# An antibody Fv against a Variovorax HicB family protein

The surface we are looking at, on a HicB family protein from Variovorax, runs across several strands, over a loop and onto a neighbouring helix. An antibody Fv covers it with loops from its heavy chain (HC) and light chain (LC). All structures and outcomes here are computed, not measured at the bench.

Here is the target: MRHSQKHRGKTIVVHARHREHRHGYAWTYSVEELPAIAGCGITGDDPGAREIALRQAMCAARRAIDQLDEARIPPGGGTPGLAMG

And here is the starting Fv: VH: QVQLLESGGKLVKPGGSLRLSCAASGFTFSSDSMIWIRQAPGKGLEWISYISGSGRLKIYADSLMGRFTISRDNAKNSLYLQMNSLRTEDTAVYYCARLYWETIDPDEPPELKVHWGQGTLVTVSS VL: DIVMTQSPLSLPVTPGEPASISCRSSQSMFQGNGNGVIEWYLQKPGQSPQLLIYLDFNRASGVPDRFSGSGSGTDFTLKISRVEAEDAGVYYCMQRHLGKGTFGGGTKVEIK

Computed backbone of the complex, before any changes:
Amino acid sequence: MRHSQKHRGKTIVVHARHREHRHGYAWTYSVEELPAIAGCGITGDDPGAREIALRQAMCAARRAIDQLDEARIPPGGGTPGLAMG
Amino acid sequence: QVQLLESGGKLVKPGGSLRLSCAASGFTFSSDSMIWIRQAPGKGLEWISYISGSGRLKIYADSLMGRFTISRDNAKNSLYLQMNSLRTEDTAVYYCARLYWETIDPDEPPELKVHWGQGTLVTVSS
Amino acid sequence: DIVMTQSPLSLPVTPGEPASISCRSSQSMFQGNGNGVIEWYLQKPGQSPQLLIYLDFNRASGVPDRFSGSGSGTDFTLKISRVEAEDAGVYYCMQRHLGKGTFGGGTKVEIK
Repeated sequence: MRHSQKHRGKTIVVHARHREHRHGYAWTYSVEELPAIAGCGITGDDPGAREIALRQAMCAARRAIDQLDEARIPPGGGTPGLAMG
Repeated sequence: QVQLLESGGKLVKPGGSLRLSCAASGFTFSSDSMIWIRQAPGKGLEWISYISGSGRLKIYADSLMGRFTISRDNAKNSLYLQMNSLRTEDTAVYYCARLYWETIDPDEPPELKVHWGQGTLVTVSS
Repeated sequence: DIVMTQSPLSLPVTPGEPASISCRSSQSMFQGNGNGVIEWYLQKPGQSPQLLIYLDFNRASGVPDRFSGSGSGTDFTLKISRVEAEDAGVYYCMQRHLGKGTFGGGTKVEIK
């Protein structure tokens, strides 16, 4: 099953793999349109650790995309959601 | 078939400028990210710069930012590297490369693909 | 800047024996927000580099299963379980962090 999400016009793909010699998961993310943007991490061994790993990967990818100029620059030069210039 | 051909490498003096080109064919150039990588004679690989398919995202090695500019002309299927204030340590073979993800099995991570050009030699010497 | 340090610089190996190449980052990849990955490349004499490992641990197509990547934090390893003559060349690690790449200095694997 592919774990993917669209975010700001970019396709995030995430994966999690059980760690060979201990509990917990290693996760990765990639961004199809921006191959240079990728990341990895690990989780502990709590119940639901795989789902936690996939959520962490997705959050990391969304944060990385939000930091890039290609995602969006609001009109007027302000930070998104701020009322002042 | 996919082809990448670098050109523009030549002998230049320190302080000079040079523009390298990379002509692409055999794929949808405007959709794919491109990178520049260099290798000095007898030395290791050095990552230089990245540009997204749209050209809106550009990333540079810290040590080279401000002297080198990556760009692309999607109508001409061409990638460029403008190099200014050249130094002797910039002497290298410069490669362009296509970088993209391919999904073969949707239950596995996508596969990273890197397609390299042949390289063009830049020599910076007095 | 992140510095990637490879060791050893040269690795003579008897065919059929295992080989191990280390790559150390000056900063932990897992500190901060998980925005770094490791790739491994092999450059054979007279050839363009070829990708071996991407997203830390995944083998590229056509790469034999005797190659594997491991590690965490600052220390990463490429292992070859049984070296063959065709494995000779210079191996490079590369870290990408928020899109910015950094190659290690390379490890020359020679077949004895």

Numbering runs sequentially along each chain. Binder residues carry HC or LC, and unlabelled residues belong to the target. Each mutant is built on, and compared with, the best design so far, which we call the template.

## HC p.Pro106Trp, HC p.Glu108Asp and LC p.Leu55Pro

This mutant is predicted to be neutral. In CDR-H3, HC Trp106 rests against Arg2 where proline made a backbone hydrogen bond, and HC Asp108 loses the backbone bond to His15. LC Pro55 lets go of Thr28, but LC Asp56 picks it up, so the rearrangements may offset one another.

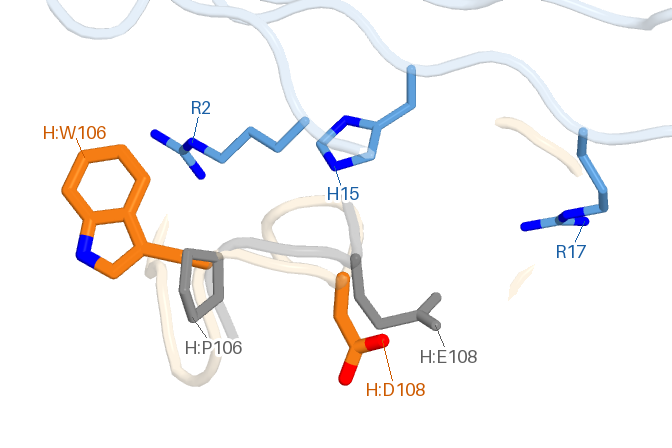
HC p.Pro106Trp and HC p.Glu108Asp near Arg2, His15 and Arg17, with old side chains gray, new ones orange and target residues blue. Here and below, any dashes link polar atoms that lie close in one sampled model; some don't hold up in repeat predictions, and the text doesn't count them.

## HC p.Leu57Ala, HC p.Leu99Met and LC p.Phe30Ala

Predicted affinity holds steady. HC Ala57 trades Leu34 and Leu68 for Met84, and LC Ala30 gives up the ring's contacts with Cys40 and Gly41. HC Met99, flexible and still hydrophobic, keeps Pro35 and adds Ala36. That gain, along with new backbone bonds to Met1 and Gly85, may compensate for the two truncations.

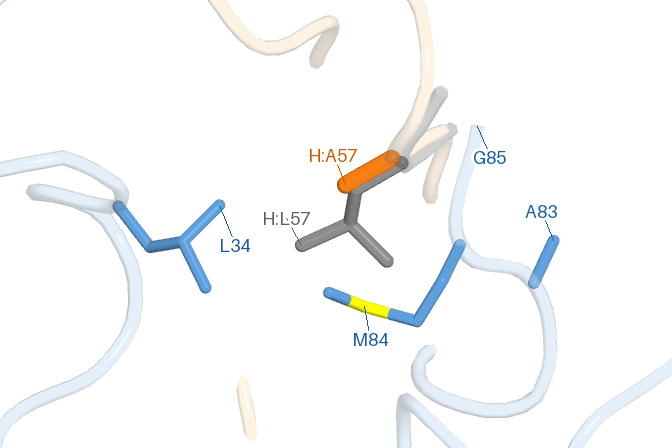
HC p.Leu57Ala with Leu34, Ala83, Met84 and Gly85, the old binder overlaid on the new pose.

## HC p.Leu99Phe and HC p.Tyr100His

The pair scores below the template. HC Phe99 lies against Pro35 just as leucine does, and HC residue 100 only grazes that proline in either form. The contacts offer no clear explanation.

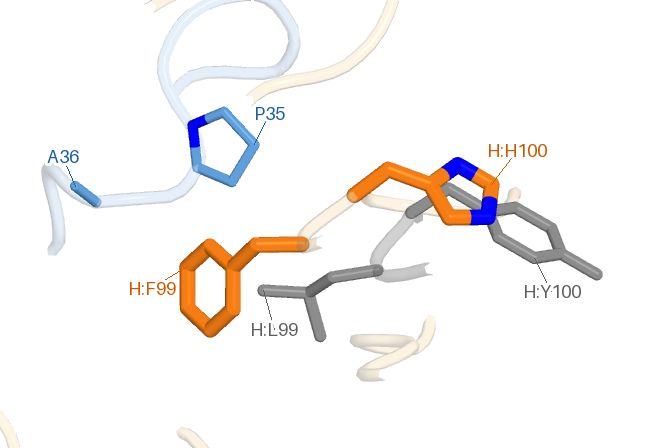
HC p.Leu99Phe and HC p.Tyr100His beside Pro35 and Ala36.

## LC p.Asn33Asp and LC p.Gly36Ser

With these two CDR-L1 substitutions, predicted affinity rises. LC Ser36 preserves glycine's backbone hydrogen bond with Cys40. LC Asp33 only brushes Ala60 and Arg63, whereas asparagine sat against that arginine. A negative charge near Arg63 could help, or serine could steady the loop, but we cannot separate the two. This mutant becomes the template.

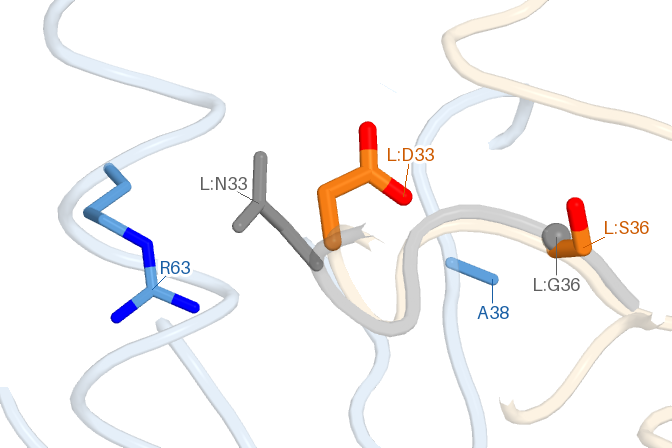
LC p.Gly36Ser and LC p.Asn33Asp with Ala38 and Arg63.

## HC p.Ser33Ala, HC p.Leu99Phe and HC p.Thr103Lys

Here predicted affinity falls. HC Ala33 keeps Pro35, HC Phe99 keeps Pro35 and Ala36, and HC Lys103 loses only a faint touch on Arg2. Notice that phenylalanine at HC 99 again accompanies a decline. Its rigid ring may fit this loop poorly, though it is never tested alone.

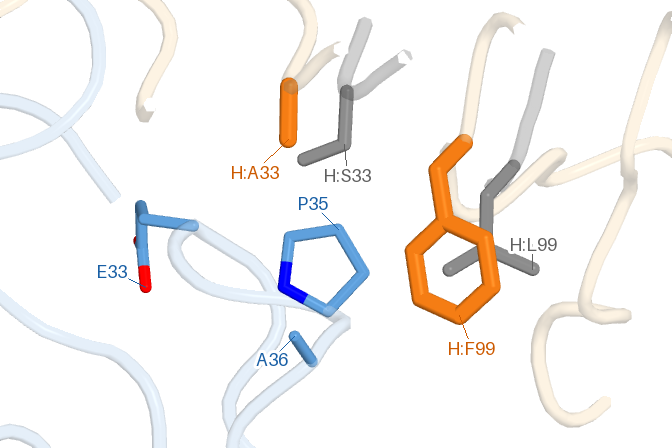
HC p.Leu99Phe and HC p.Ser33Ala around Glu33, Pro35 and Ala36.

## HC p.Lys58Leu and LC p.Asn35Gln

This combination scores level with the template. LC Gln35 retains asparagine's hydrogen bond and packing with Tyr29, and its longer reach adds a bond to the Ala60 backbone. HC Leu58 finds Gly81, where lysine had no stable partner. Keeping an amide beside Tyr29 seems tolerated, but the extra contacts bring no clear gain.

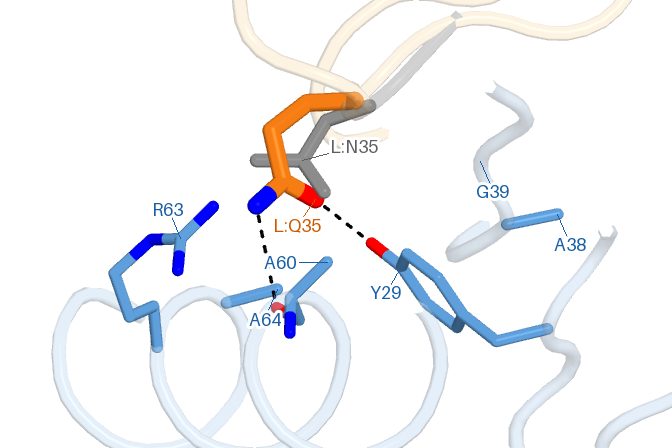
LC p.Asn35Gln among Tyr29, Ala38, Gly39, Ala60, Arg63 and Ala64.

## HC p.Arg56Tyr, HC p.Leu99Ala and LC p.Phe30Pro

Together these are predicted to be deleterious. HC Tyr56 lies on Pro74, removing a positive charge from beside Glu70. HC Ala99 scarcely reaches Pro35 and leaves Ala36. LC Pro30 abandons Cys40, Gly41 and Ile42, and the backbone bond from LC Ser36 to Cys40 disappears. Since alanine at LC 30 appears in a neutral mutant, losing that ring is probably not the whole story.

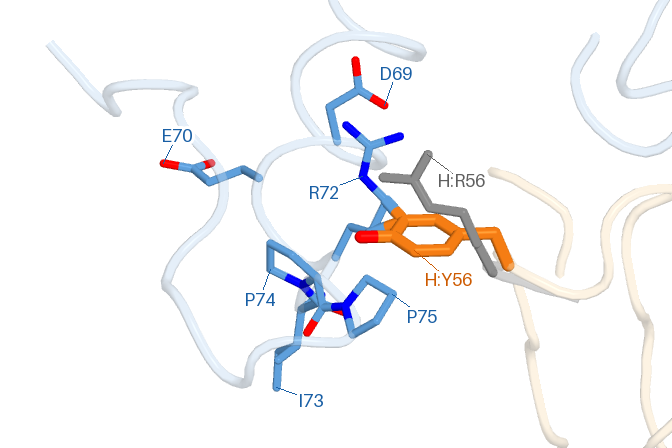
HC p.Arg56Tyr near Glu70, Arg72 and Pro74.

## HC p.Ser33Gly and LC p.Asn35Leu

Predicted affinity decreases for this pair. HC Gly33 has no side chain to lay against Pro35. LC Leu35 cannot replace the amide's hydrogen bond to Tyr29 and contacts Ala64 instead. Next door, the backbone of LC Gly34 switches its bond from Cys40 to Tyr29, suggesting that the amide helps hold CDR-L1 in register.

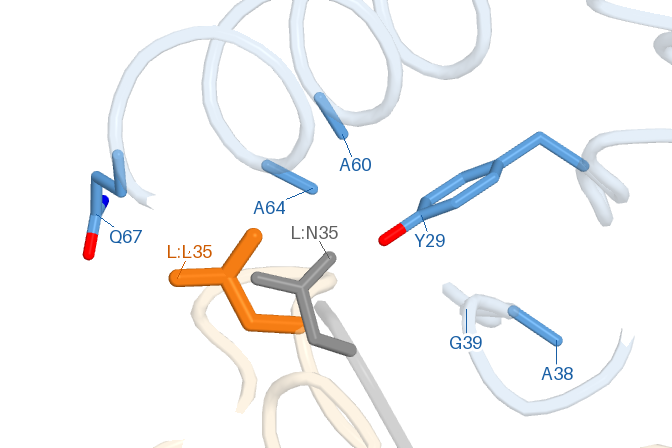
LC p.Asn35Leu with Tyr29, Ala60, Ala64 and Gln67.

## HC p.Leu99Val, LC p.Asn35Lys and LC p.Val37Ile

This mutant scores far below the template. LC Lys35 leaves Tyr29 to bond with Gln67, and LC Gly34 makes the same switch away from Cys40. The shorter HC Val99 keeps Pro35 but loses Ala36, while LC Ile37 still covers Ala38 and Gly39. The repeated switch points toward the missing amide, although all three substitutions may contribute.

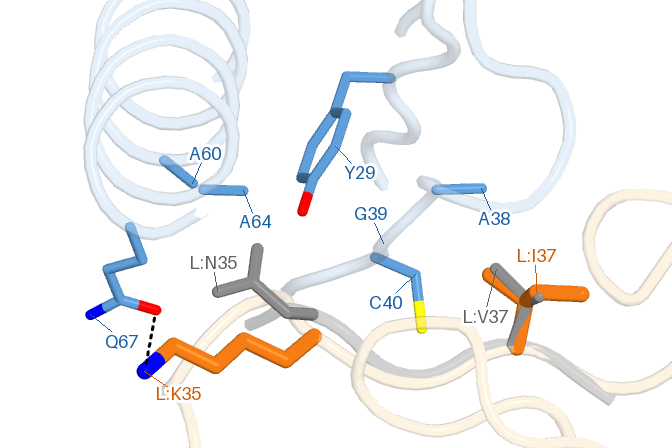
LC p.Asn35Lys and LC p.Val37Ile near Tyr29, Ala38, Gly39, Cys40 and Gln67.

## HC p.Asp32Ser and HC p.Ser54Asp

Predicted affinity is essentially unchanged. HC residue 32 makes no lasting contact either way. HC Asp54 loses serine's hydrogen bond to Glu70, as we might expect when two carboxylates meet. That bond appears to contribute little.

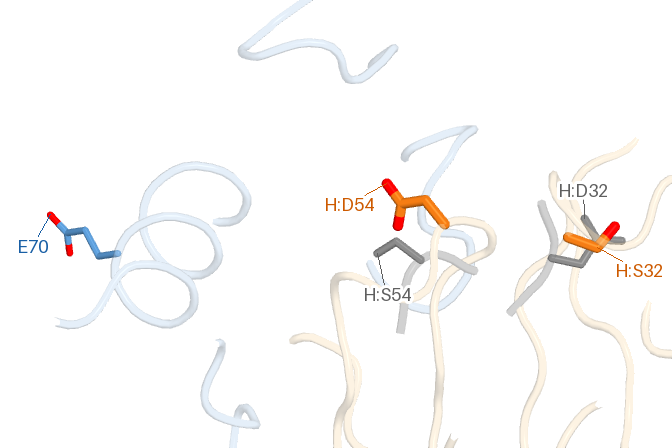
HC p.Ser54Asp and HC p.Asp32Ser, shown with Glu70.

## HC p.Ile59Phe, LC p.Met29Leu and LC p.Val37Leu

Now predicted affinity falls sharply. LC Leu29 loses methionine's contact with Cys40, and LC Leu37 keeps Ala38 but not Gly39. Around them, LC Phe30 leaves Gly41 and Ile42, and LC Ser36 loses its backbone bond to Cys40. HC Phe59 newly reaches Leu68 and HC Glu108 forms a salt bridge with Arg17, but HC Arg56 approaches the like-charged Arg72. A plausible reading is that CDR-L1 no longer lies snugly along its strand.

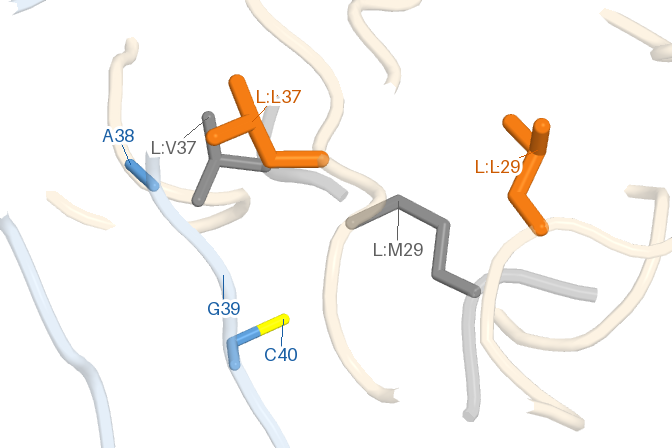
LC p.Val37Leu and LC p.Met29Leu beside Ala38, Gly39 and Cys40.

## HC p.Leu57Gly, HC p.Asp107Glu and LC p.Val37Trp

These substitutions are predicted to be strongly deleterious. The mutant cannot be placed reliably on the target, so we know only the old contacts. HC Leu57 covers Leu34, Leu68 and Glu70, HC Asp107 skims Met1, Arg2 and His15, and LC Val37 sits on Ala38 and Gly39. Such small target residues may leave little room for anything larger than valine, which would also fit the isoleucine and leucine mutants.

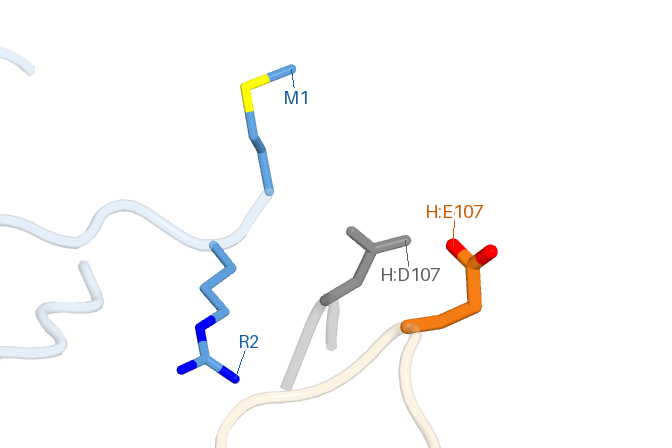
HC p.Asp107Glu with Met1 and Arg2, the mutant overlaid on the template's pose.

## HC p.Leu112Tyr and LC p.Gly34Leu

We see a large decrease in predicted affinity. HC Tyr112 settles onto Pro35, which leucine hardly touches, and LC Leu34 adds Trp27 and Ala60 while keeping the backbone bond with Cys40. Elsewhere some contacts form, while HC Leu99 loses Ala36 and LC Leu98 loses Ala64. This does not readily explain so large a drop, though the loop may need a backbone shape that favors glycine.

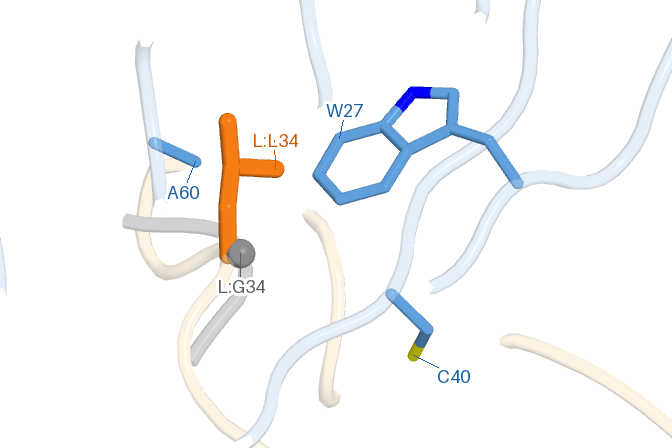
LC p.Gly34Leu with Trp27, Cys40 and Ala60.

## HC p.Leu57Lys and LC p.Asp56Glu

The template scores above this mutant. HC Lys57 keeps Leu68 but loses Leu34 and Glu70, while LC Glu56 stays on Cys40 as aspartate does. Alanine at HC 57 appears in a neutral mutant, so a charge beside these hydrophobic residues may matter more than the lost packing. The longer LC side chain could also play a part.

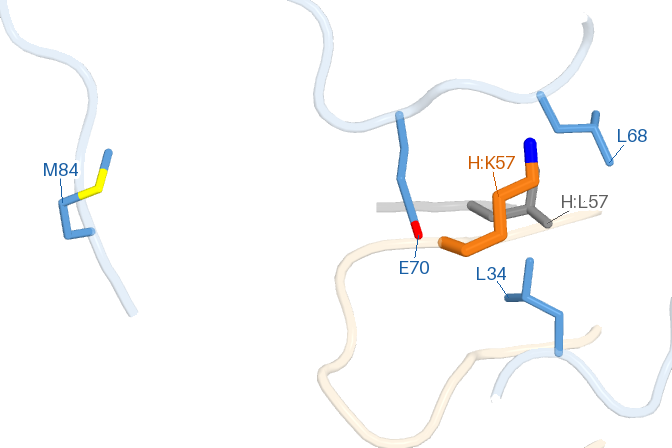
HC p.Leu57Lys among Leu34, Leu68, Glu70 and Met84.

## HC p.Thr103Tyr, LC p.Ile38Met and LC p.Asn58Leu

Predicted affinity increases. Where threonine only grazes Arg2, HC Tyr103 lies against Val13 and Glu32 and hydrogen bonds to Ser30. A broad ring with a polar tip suits this mixed surface. Neither LC position holds a steady contact before or after, so tyrosine is the likeliest contributor, though it is not isolated.

Elsewhere, HC Pro106 gains a backbone bond to His15, LC Leu55 reaches Cys40 and LC Phe57 reaches Ala26. HC Trp101 loses its bond to Val31, and LC Phe30 leaves Cys40 and Gly41. We adopt this mutant as the template.

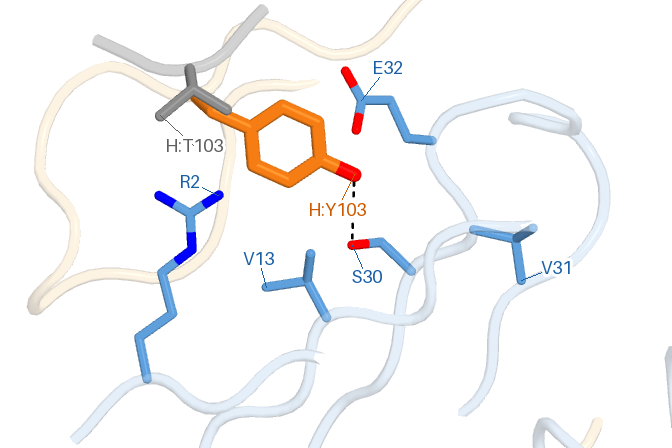
HC p.Thr103Tyr with Arg2, Val13, Ser30, Val31 and Glu32.

## What this target asks of a binder

The best design overall carries HC p.Thr103Tyr with LC p.Asn33Asp, p.Gly36Ser, p.Ile38Met and p.Asn58Leu. It scores above the starting Fv, and its interface is modelled with confidence.

Its sequence is: VH: QVQLLESGGKLVKPGGSLRLSCAASGFTFSSDSMIWIRQAPGKGLEWISYISGSGRLKIYADSLMGRFTISRDNAKNSLYLQMNSLRTEDTAVYYCARLYWEYIDPDEPPELKVHWGQGTLVTVSS VL: DIVMTQSPLSLPVTPGEPASISCRSSQSMFQGDGNSVMEWYLQKPGQSPQLLIYLDFLRASGVPDRFSGSGSGTDFTLKISRVEAEDAGVYYCMQRHLGKGTFGGGTKVEIK

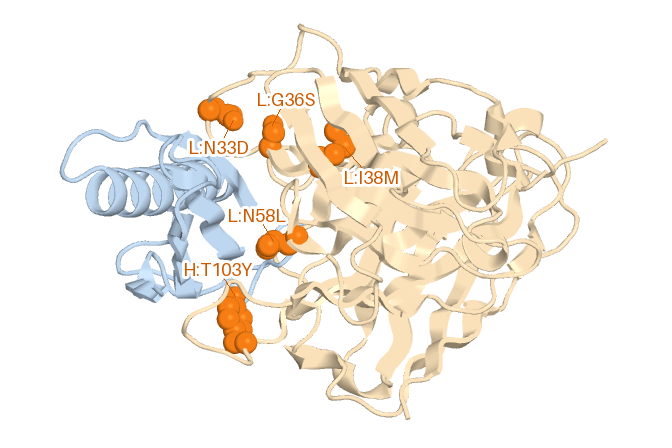
The final complex, with the target pale blue, the binder pale orange and the side chains that differ from the start as orange spheres.

Remembering that every substitution is tested in company, we can sketch what the predictions favor. Around Pro35 and Ala36, they favor leucine or methionine at HC 99, flanked by HC Ser33, HC Tyr50 and HC Trp101. On the strands, they favor tyrosine at HC 103, spanning Val13, Ser30 and Glu32. HC Leu57 provides hydrophobic cover for Leu34 and Leu68.

In CDR-L1, they favor glycine at LC 34 with its backbone bonded to Cys40, an amide at LC 35 for Tyr29, and compact valine at LC 37 over Ala38 and Gly39. LC Asp33, near Arg63, and LC Ser36 are favored as a pair.

The predictions argue against a ring or a shortened side chain at HC 99, lysine or glycine at HC 57, added bulk at LC 34 or LC 37, and removal of the amide at LC 35. Above all, they disfavor changes that pull CDR-L1 off the Cys40 backbone, even when new contacts appear elsewhere.